# Minibinder design review: 3-hydroxymyristoyl/3-hydroxydecanoyl-(acyl carrier protein) dehydratase

The target was a gammaproteobacterial 3-hydroxymyristoyl/3-hydroxydecanoyl-(acyl carrier protein) dehydratase.

Target sequence: MNRKNSHGAIVETISSESFSILFPHSCSFFKGHFPNNPIVPGVLLLDTIYDNLVKIGVLDINGIDNARFYNTVTPNEKITVKLNNLSNKVVCTAKNEKGKVLKASFMKRL

Starting binder: MKEIKPSEYASILKSRFPGLNLAYTGPGEFYIFVKNKKKLREVISLIKELFKDYKITVEEFEKSALITLENEKGITYIVLKIVVRRN

Folding the sequences together gives this model.
């Protein structure tokens, strides 16, 4: 049974420091973003990462810094996210087969 | 009503809410942290005013909101996620 998050993404744990994300073509937001050119909104990719950080017990995230998007993400494309969980932030790097998709830091309250 | 370009409304958000923690995630797309629910409602209210001619969808959760804006052709142009940060 496939479980999807609130945006329709399938998230699978790989290790304590990595997980994968896939947005099925059936996600309703693809209809409007964009007609005949479906692309995952960067906001939803970030929010999917954020939700997973909370689920795995990363506490006190209160901001985001240095979000950089390098490539677009399309339907059914598997993205691997690697985490570097530091005392003051979690550095997230997402990749697909083309290379880097996103690098962002979720900042912790100190 | 004047169409607000993605590059323009990022400037409006920063001007209206100095110190807003905001990540630019694409043209017209922002991931935003606000300090409390009062600020969350203020940002939502501003977006509704700026884009009153768009179809606006606001999905609210306990500590966040997702806002999508569609033009009259059904094209989703602007996507905002606003998260209330913890003290």
């Amino acid at each position: 049974m496939n479980r999807k998050n609130s945006h329709g993404a399938i998230v699978e744990t790989i290790s304590s420091e990595s997980f994968s994300i896939l947005f099925p073509h059936s996600c309703s937001f693809f209809k409007g973003h964009f007609p005949n050119n479906p692309i995952v909104p960067g906001v939803l990719l970030l929010d999917t990462i954020y939700d997973n950080l909370v689920k795995i017990g990363v506490l006190d995230i209160n901001g985001i810094d240095n979000a950089r998007f390098y490539n677009t993400v399309t339907p059914n494309e598997k993205i691997t996210v690697k985490l570097n969980n530091l005392s003051n932030k979690v550095v997230c790097t997402a990749k697909n087969e083309k290379g880097k998709v996103l690098k962002a830091s979720f900042m912790k309250r100190l | 009503m004047k169409e607000i370009k993605p590059s323009e409304y990022a400037s409006i958000l920063k001007s209206r809410f100095p110190g807003l923690n905001l990540a630019y995630t694409g043209p017209g797309e922002f991931y935003i942290f606000v300090k409390n629910k009062k600020k969350l409602r203020e940002v939502i209210s501003l977006i509704k005013e700026l884009f009153k001619d768009y179809k606006i969808t606001v999905e609210e959760f306990e500590k966040s909101a997702l806002i999508t804006l569609e033009n009259e052709k059904g094209i989703t142009y602007i996507v905002l996620k606003i998260v209330v940060r913890r003290n």

All structures and binding outcomes here are computed predictions, not measurements.

## Trial 1: Y24W, F33T, N87W

The starting binder served as the first template. Its F33 lay against target Y50 and I61 through I64, while Y24 grazed target A67 and F69, and N87 grazed target R109. Introducing these mutations gave a decline in predicted binding. T33 only brushed target N62 and G63, and neither tryptophan held a contact, suggesting that lost aromatic packing went unreplaced.

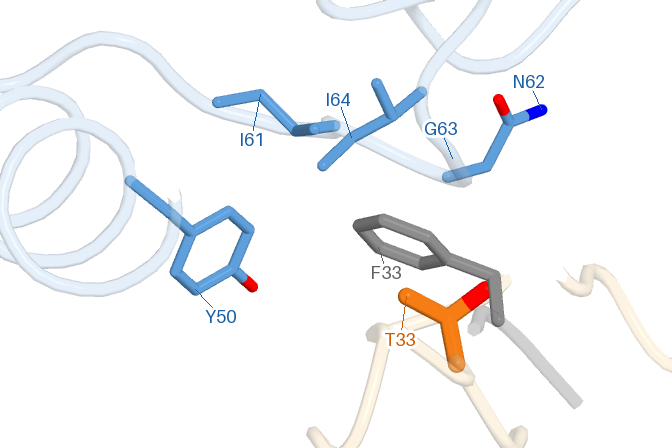
F33T, with the old side chain gray, the new orange, and target Y50 and I61 through I64 blue. Here and below, any dashes link polar atoms that lie close in one sampled model; the text follows the consensus of the predictions, so the two can differ.

## Trial 2: F33E, I75V

Binder F33 covered the patch around target Y50, and I75 rested on target F34 and P35. Relative to the template, the variant was predicted to bind far worse. The binder shifted, with V75 meeting target G32 and E33 hydrogen-bonding to the target I64 backbone, which binder N21 released. A carboxylate probably suited this largely nonpolar patch poorly.

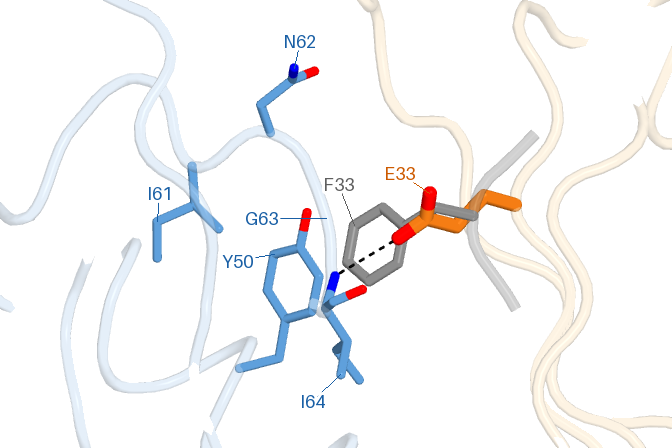
F33E beside target Y50 and I61 through I64.

## Trial 3: G74L, R86Y

Binder G74 skimmed target G32, and R86 skimmed target D60 and R109. Set against the template, the variant's modelled binding was much weaker. No reliable pose emerged, so contacts could not explain the loss.

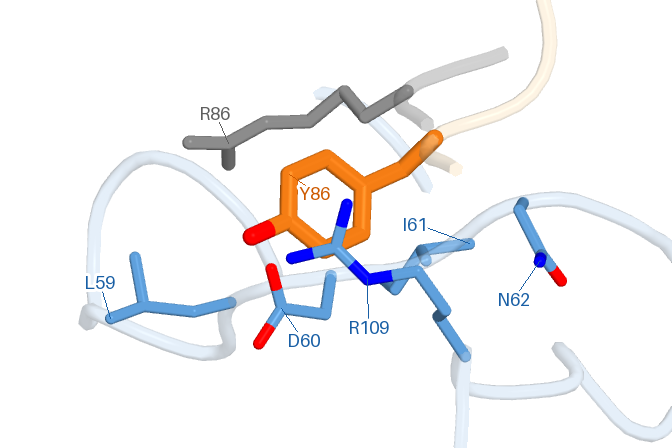
R86Y overlaid on the template's pose, near target D60 and R109.

## Trial 4: L66E, K81A

Binder L66 touched target L44, and K81 formed a salt bridge with target D47. With both mutations in place, predicted engagement was far worse than the template's. The binder docked differently, E66 hydrogen-bonding to the target backbone at G42 and V43 while A81 grazed V43. Losing the salt bridge, the nonpolar contact or both may have undone the original arrangement.

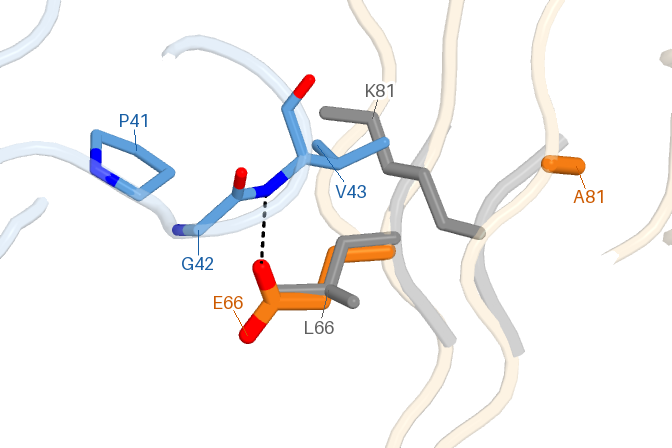
L66E and K81A near target P41, G42 and V43, with the template overlaid on the new pose.

## Trial 5: E29F, I75V, R86E

Binder E29 hydrogen-bonded to target H33 and the G42 backbone, I75 met target F34 and P35, and R86 was peripheral. These mutations were expected to compromise binding severely. V75 kept its partners and E86 stayed marginal, but F29 only brushed target H33 and V43, and binder T25 lost its bond to the V43 backbone. The missing hydrogen bonds plausibly contributed.

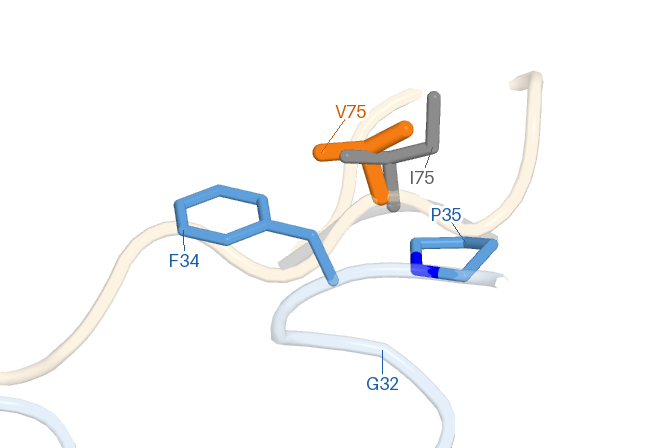
I75V beside target G32, F34 and P35.

## Trial 6: N21K, R86K

Binder N21, on the first strand, touched target G63 and hydrogen-bonded to the I64 backbone, while R86 made only glancing contacts. The variant performed worse than the template in the prediction. Both lysines merely grazed the target, K21 at N62, so the lost backbone bond was a likely cost.

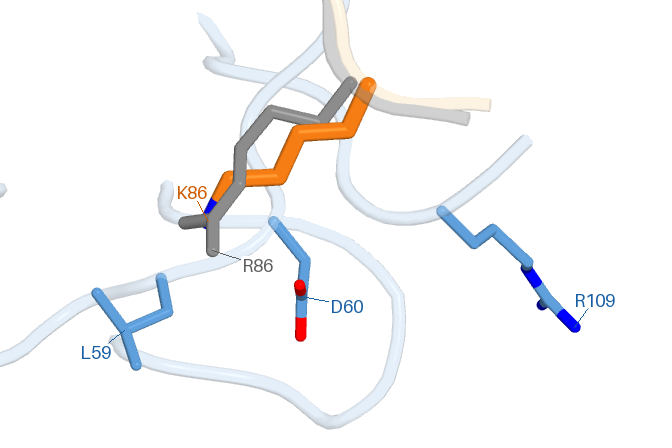
R86K near target L59, D60 and R109.

## Trial 7: A23S, R86K

Binder A23 sat against target I64, and R86 lay near target D60. Introducing the pair brought a decline in computed binding. S23 and K86 scarcely reached those respective partners. A hydroxyl may have been a poor neighbour for isoleucine, though R86K, shared with the previous trial, could not be excluded.

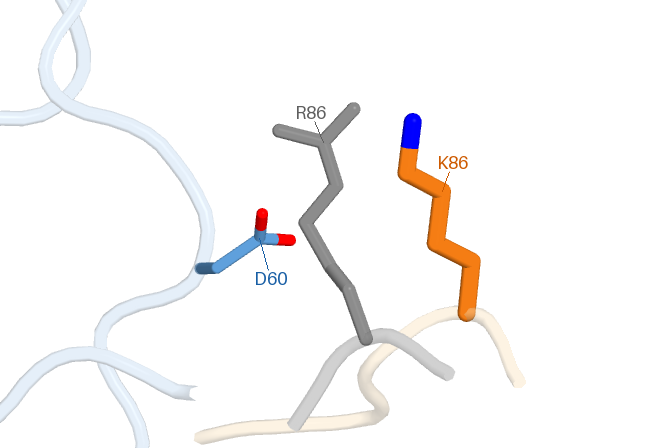
R86K near target D60, with the template overlaid on the new pose.

## Trial 8: F33I, I75N, K81Q

Binder F33, I75 and K81 held the target around Y50, F34 and D47, respectively. Relative to the template, predicted binding was far worse. The variant could not be placed with confidence, perhaps because separate anchors were disturbed at once.

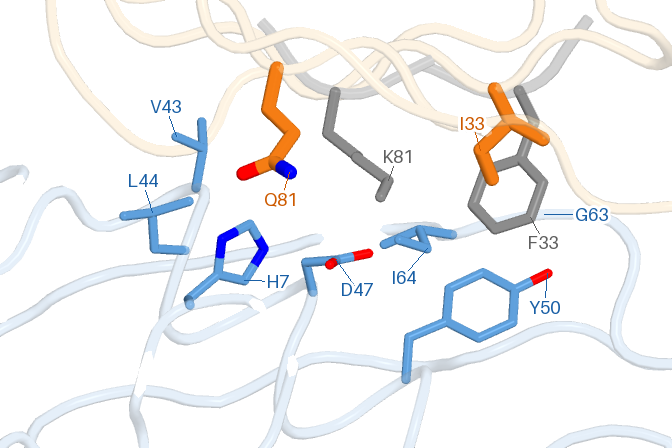
F33I and K81Q with target V43, D47, Y50 and I64.

## Trial 9: E29Q, F33A, R86Y

Binder E29 bonded to target H33 and G42, F33 covered the target's Y50 patch, and R86 sat at the rim. Variant and template were predicted to bind about equally. A33 and Y86 made little or no contact, but in a shifted pose Q29 bonded to the target V43 backbone, binder E59 to target S28, and binder F61 met target S6 and H7. These gains may have offset the missing ring, and the template was retained.

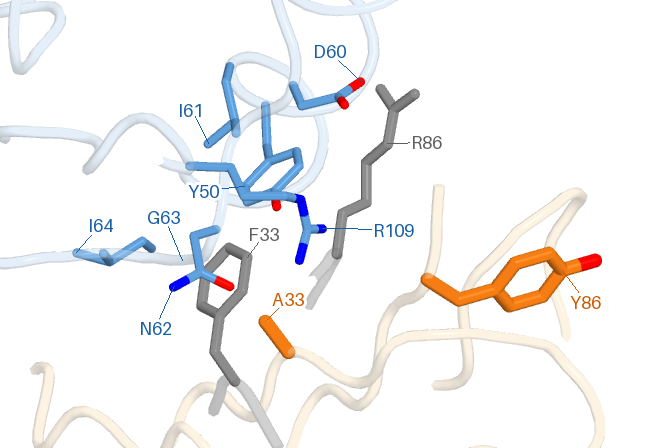
F33A and R86Y with target Y50, D60 through I64, and R109.

## Trial 10: I75R

Binder I75, on the fifth strand, leaned on target F34 and P35. With I75R in place, modelled engagement matched the template's, and the mutation was not kept. Arginine touched the same residues, presumably substituting its aliphatic stem for isoleucine.

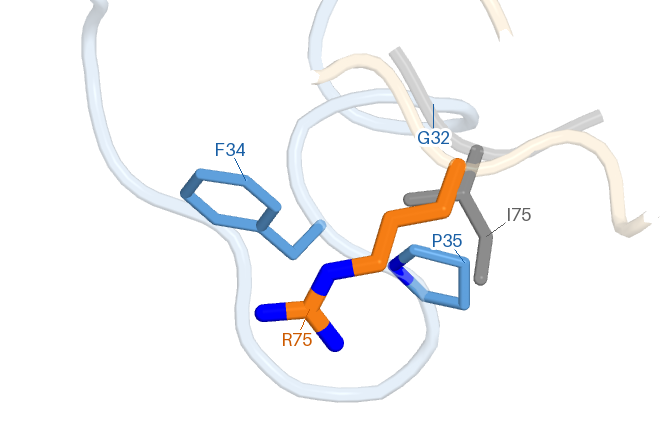
I75R beside target G32, F34 and P35.

## Trial 11: F61K

Binder F61, on the third strand, had no lasting target contact. F61K was expected to improve binding, and the variant became the template. K61 only brushed target S6, and binder T76 stopped packing against target G32, so the contacts did not explain the gain.

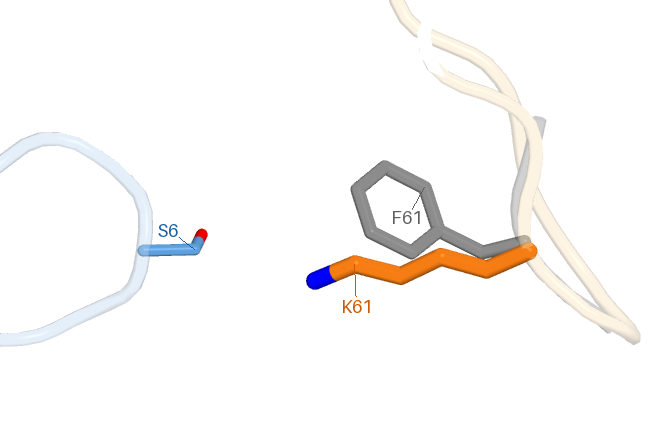
F61K near target S6.

## Trial 12: L66H, V79F

Binder L66 and V79 touched target L44 and V43, respectively. Against the target, the variant's predicted performance was worse than the template's. H66 grazed target H7, while F79 spread across target H7, V43, L44 and D47. The added bulk may have displaced the first strand, since binder N21 lost target G63 and I64, and T25 lost target F69.

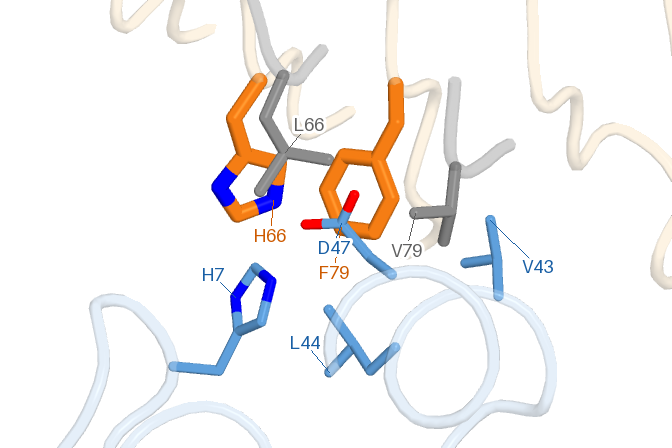
V79F and L66H near target H7, V43, L44 and D47, with the template overlaid on the new pose.

## Trial 13: P6A, I75Y, Y77F

Binder I75 rested on target P35, whereas P6 and Y77 had no stable partners. Introducing the mutations lowered predicted binding. Y75 reached target F34 and P35, and A6 and F77 stayed unengaged, leaving no evident cause at the interface.

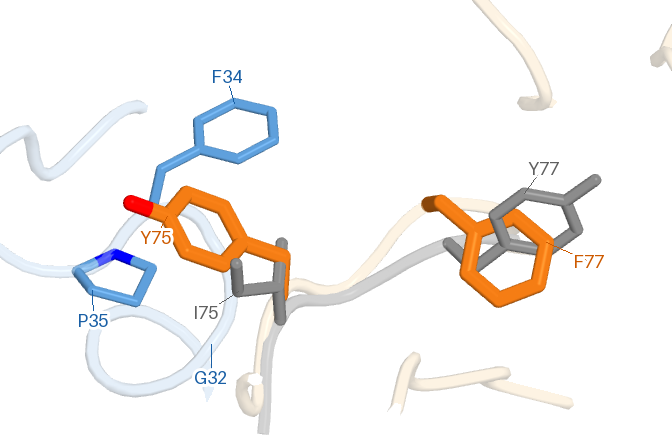
I75Y and Y77F with target G32, F34 and P35.

## Trial 14: F33Y, K81W

Binder F33 occupied the target's Y50 patch, and K81 paired with target D47. Relative to the template, the variant was computed to bind far worse. It had no dependable pose. Tryptophan cannot form a salt bridge, but either enlarged side chain could have been responsible.

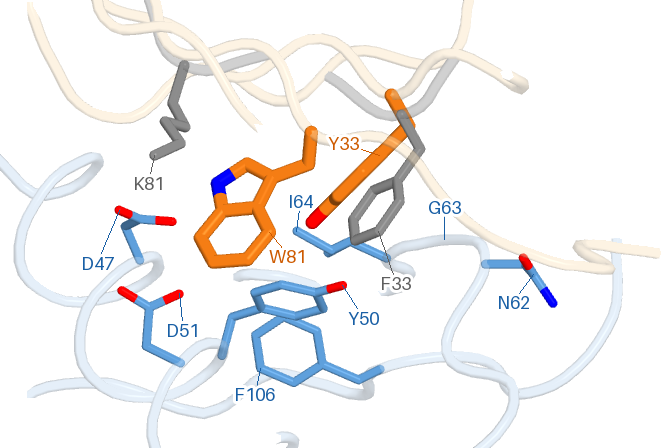
F33Y and K81W overlaid on the template's pose, near target D47, Y50, D51 and I64.

## Trial 15: F33Y

Here binder F33, spanning target Y50 and I61 through I64, changed alone. Compared with the template, predicted binding was much weaker. Y33 kept target N62, G63 and I64 but lost Y50 and I61. The patch apparently could not accommodate the added hydroxyl, which could also account for the previous result.

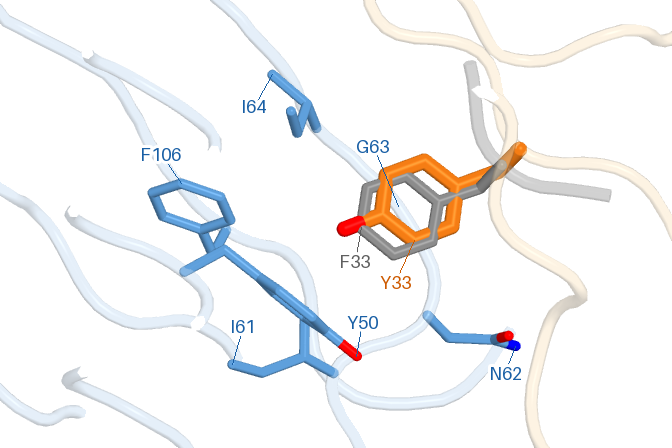
F33Y with target Y50, I61 through I64, and F106.

## Trial 16: Y31R, R86M

Binder Y31 lay against target L46, D47 and I64 and hydrogen-bonded to D47, while R86 in this template bonded to target Y50. With both replaced, modelled engagement was far worse. R31 formed a salt bridge with target D47 and touched Y50, and M86 met target L59. The charge pair seemingly could not repay the lost ring packing and binder N21's lost backbone bond.

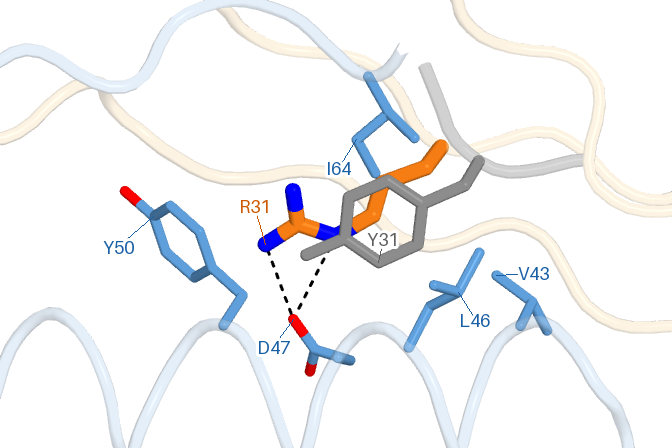
Y31R among target V43, L46, D47, Y50 and I64.

## Trial 17: G26P, V83P

Both positions lay in binder loops, G26 without a steady partner and V83 against target Y50. The mutations were expected to improve binding, and both entered the template. P26 brushed target F69, and P83 settled on target I61 and N62. Binder P27 and T76 also gained target F34, and V84 gained target V54. Proline restricts the backbone, so either mutation may have held its loop in a useful shape.

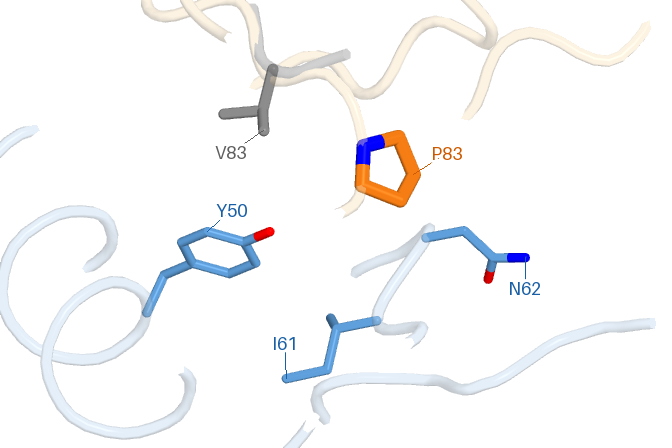
V83P near target Y50, I61 and N62, with the previous template overlaid on the new pose.

## Trial 18: N21S, A23V, P27E

Binder N21 touched target G63 and bonded to the I64 backbone, A23 met target I64, and P27 met target F34. The variant was predicted to outperform the template, and all its mutations were kept. S21 preserved the backbone bond, E27 still touched target F34, and V23 reached target A67 as well as I64. Binder P26 also closed onto target F69. Fuller nonpolar packing probably helped, though no mutation was tested alone.

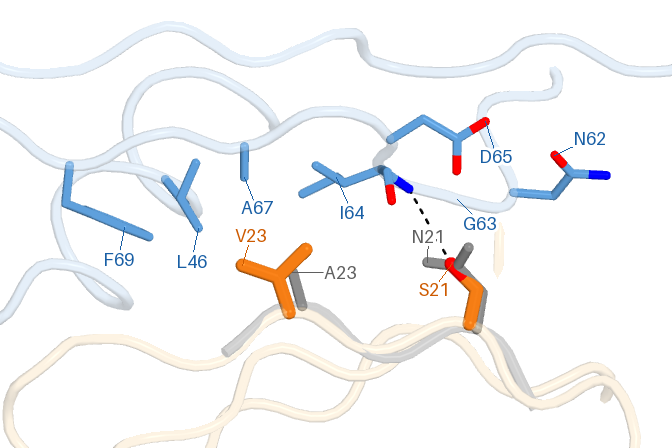
N21S and A23V with target G63, I64, A67 and F69.

## The final design

The best design carried N21S, A23V, G26P, P27E, F61K and V83P, and was predicted to bind far better than the start.

Final sequence: MKEIKPSEYASILKSRFPGLSLVYTPEGEFYIFVKNKKKLREVISLIKELFKDYKITVEEKEKSALITLENEKGITYIVLKIPVRRN

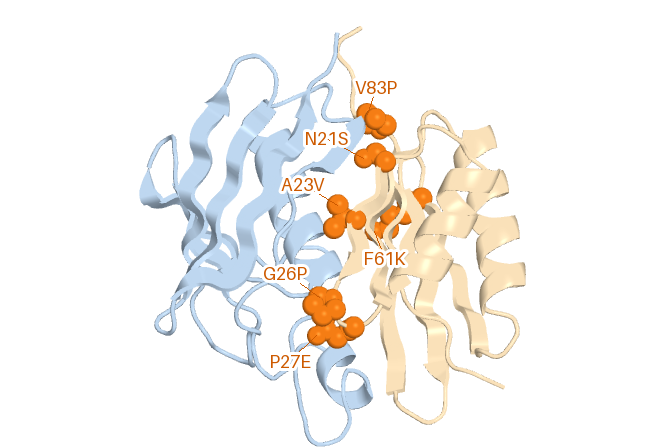
The final complex, with the target pale blue, the binder pale orange and mutated side chains as orange spheres.

## What the target wants from a binder

The predictions favored an aromatic centre on the binder's second strand: F33 against target Y50 and I61 through I64, and Y31 combining nonpolar packing with a hydrogen bond to target D47. Around it, the best design kept E29 bonded to target H33, V79 against target V43, and a positive K81 paired with target D47 and D51.

They also favored a small hydrogen-bonding residue at binder position 21 for the target I64 backbone, a compact nonpolar residue at 23, and loop prolines at 26 and 83, although this evidence came from combined mutations. Lysine at 61 helped on its own for unclear reasons, and position 75 accepted isoleucine or arginine.

The clearest mutation to avoid was F33Y. Other replacements of binder F33 also accompanied predicted losses, except for alanine in a shifted pose with new contacts elsewhere. Combinations that removed K81, made position 66 polar, enlarged G74 or V79, or put arginine at 31 were likewise disfavored.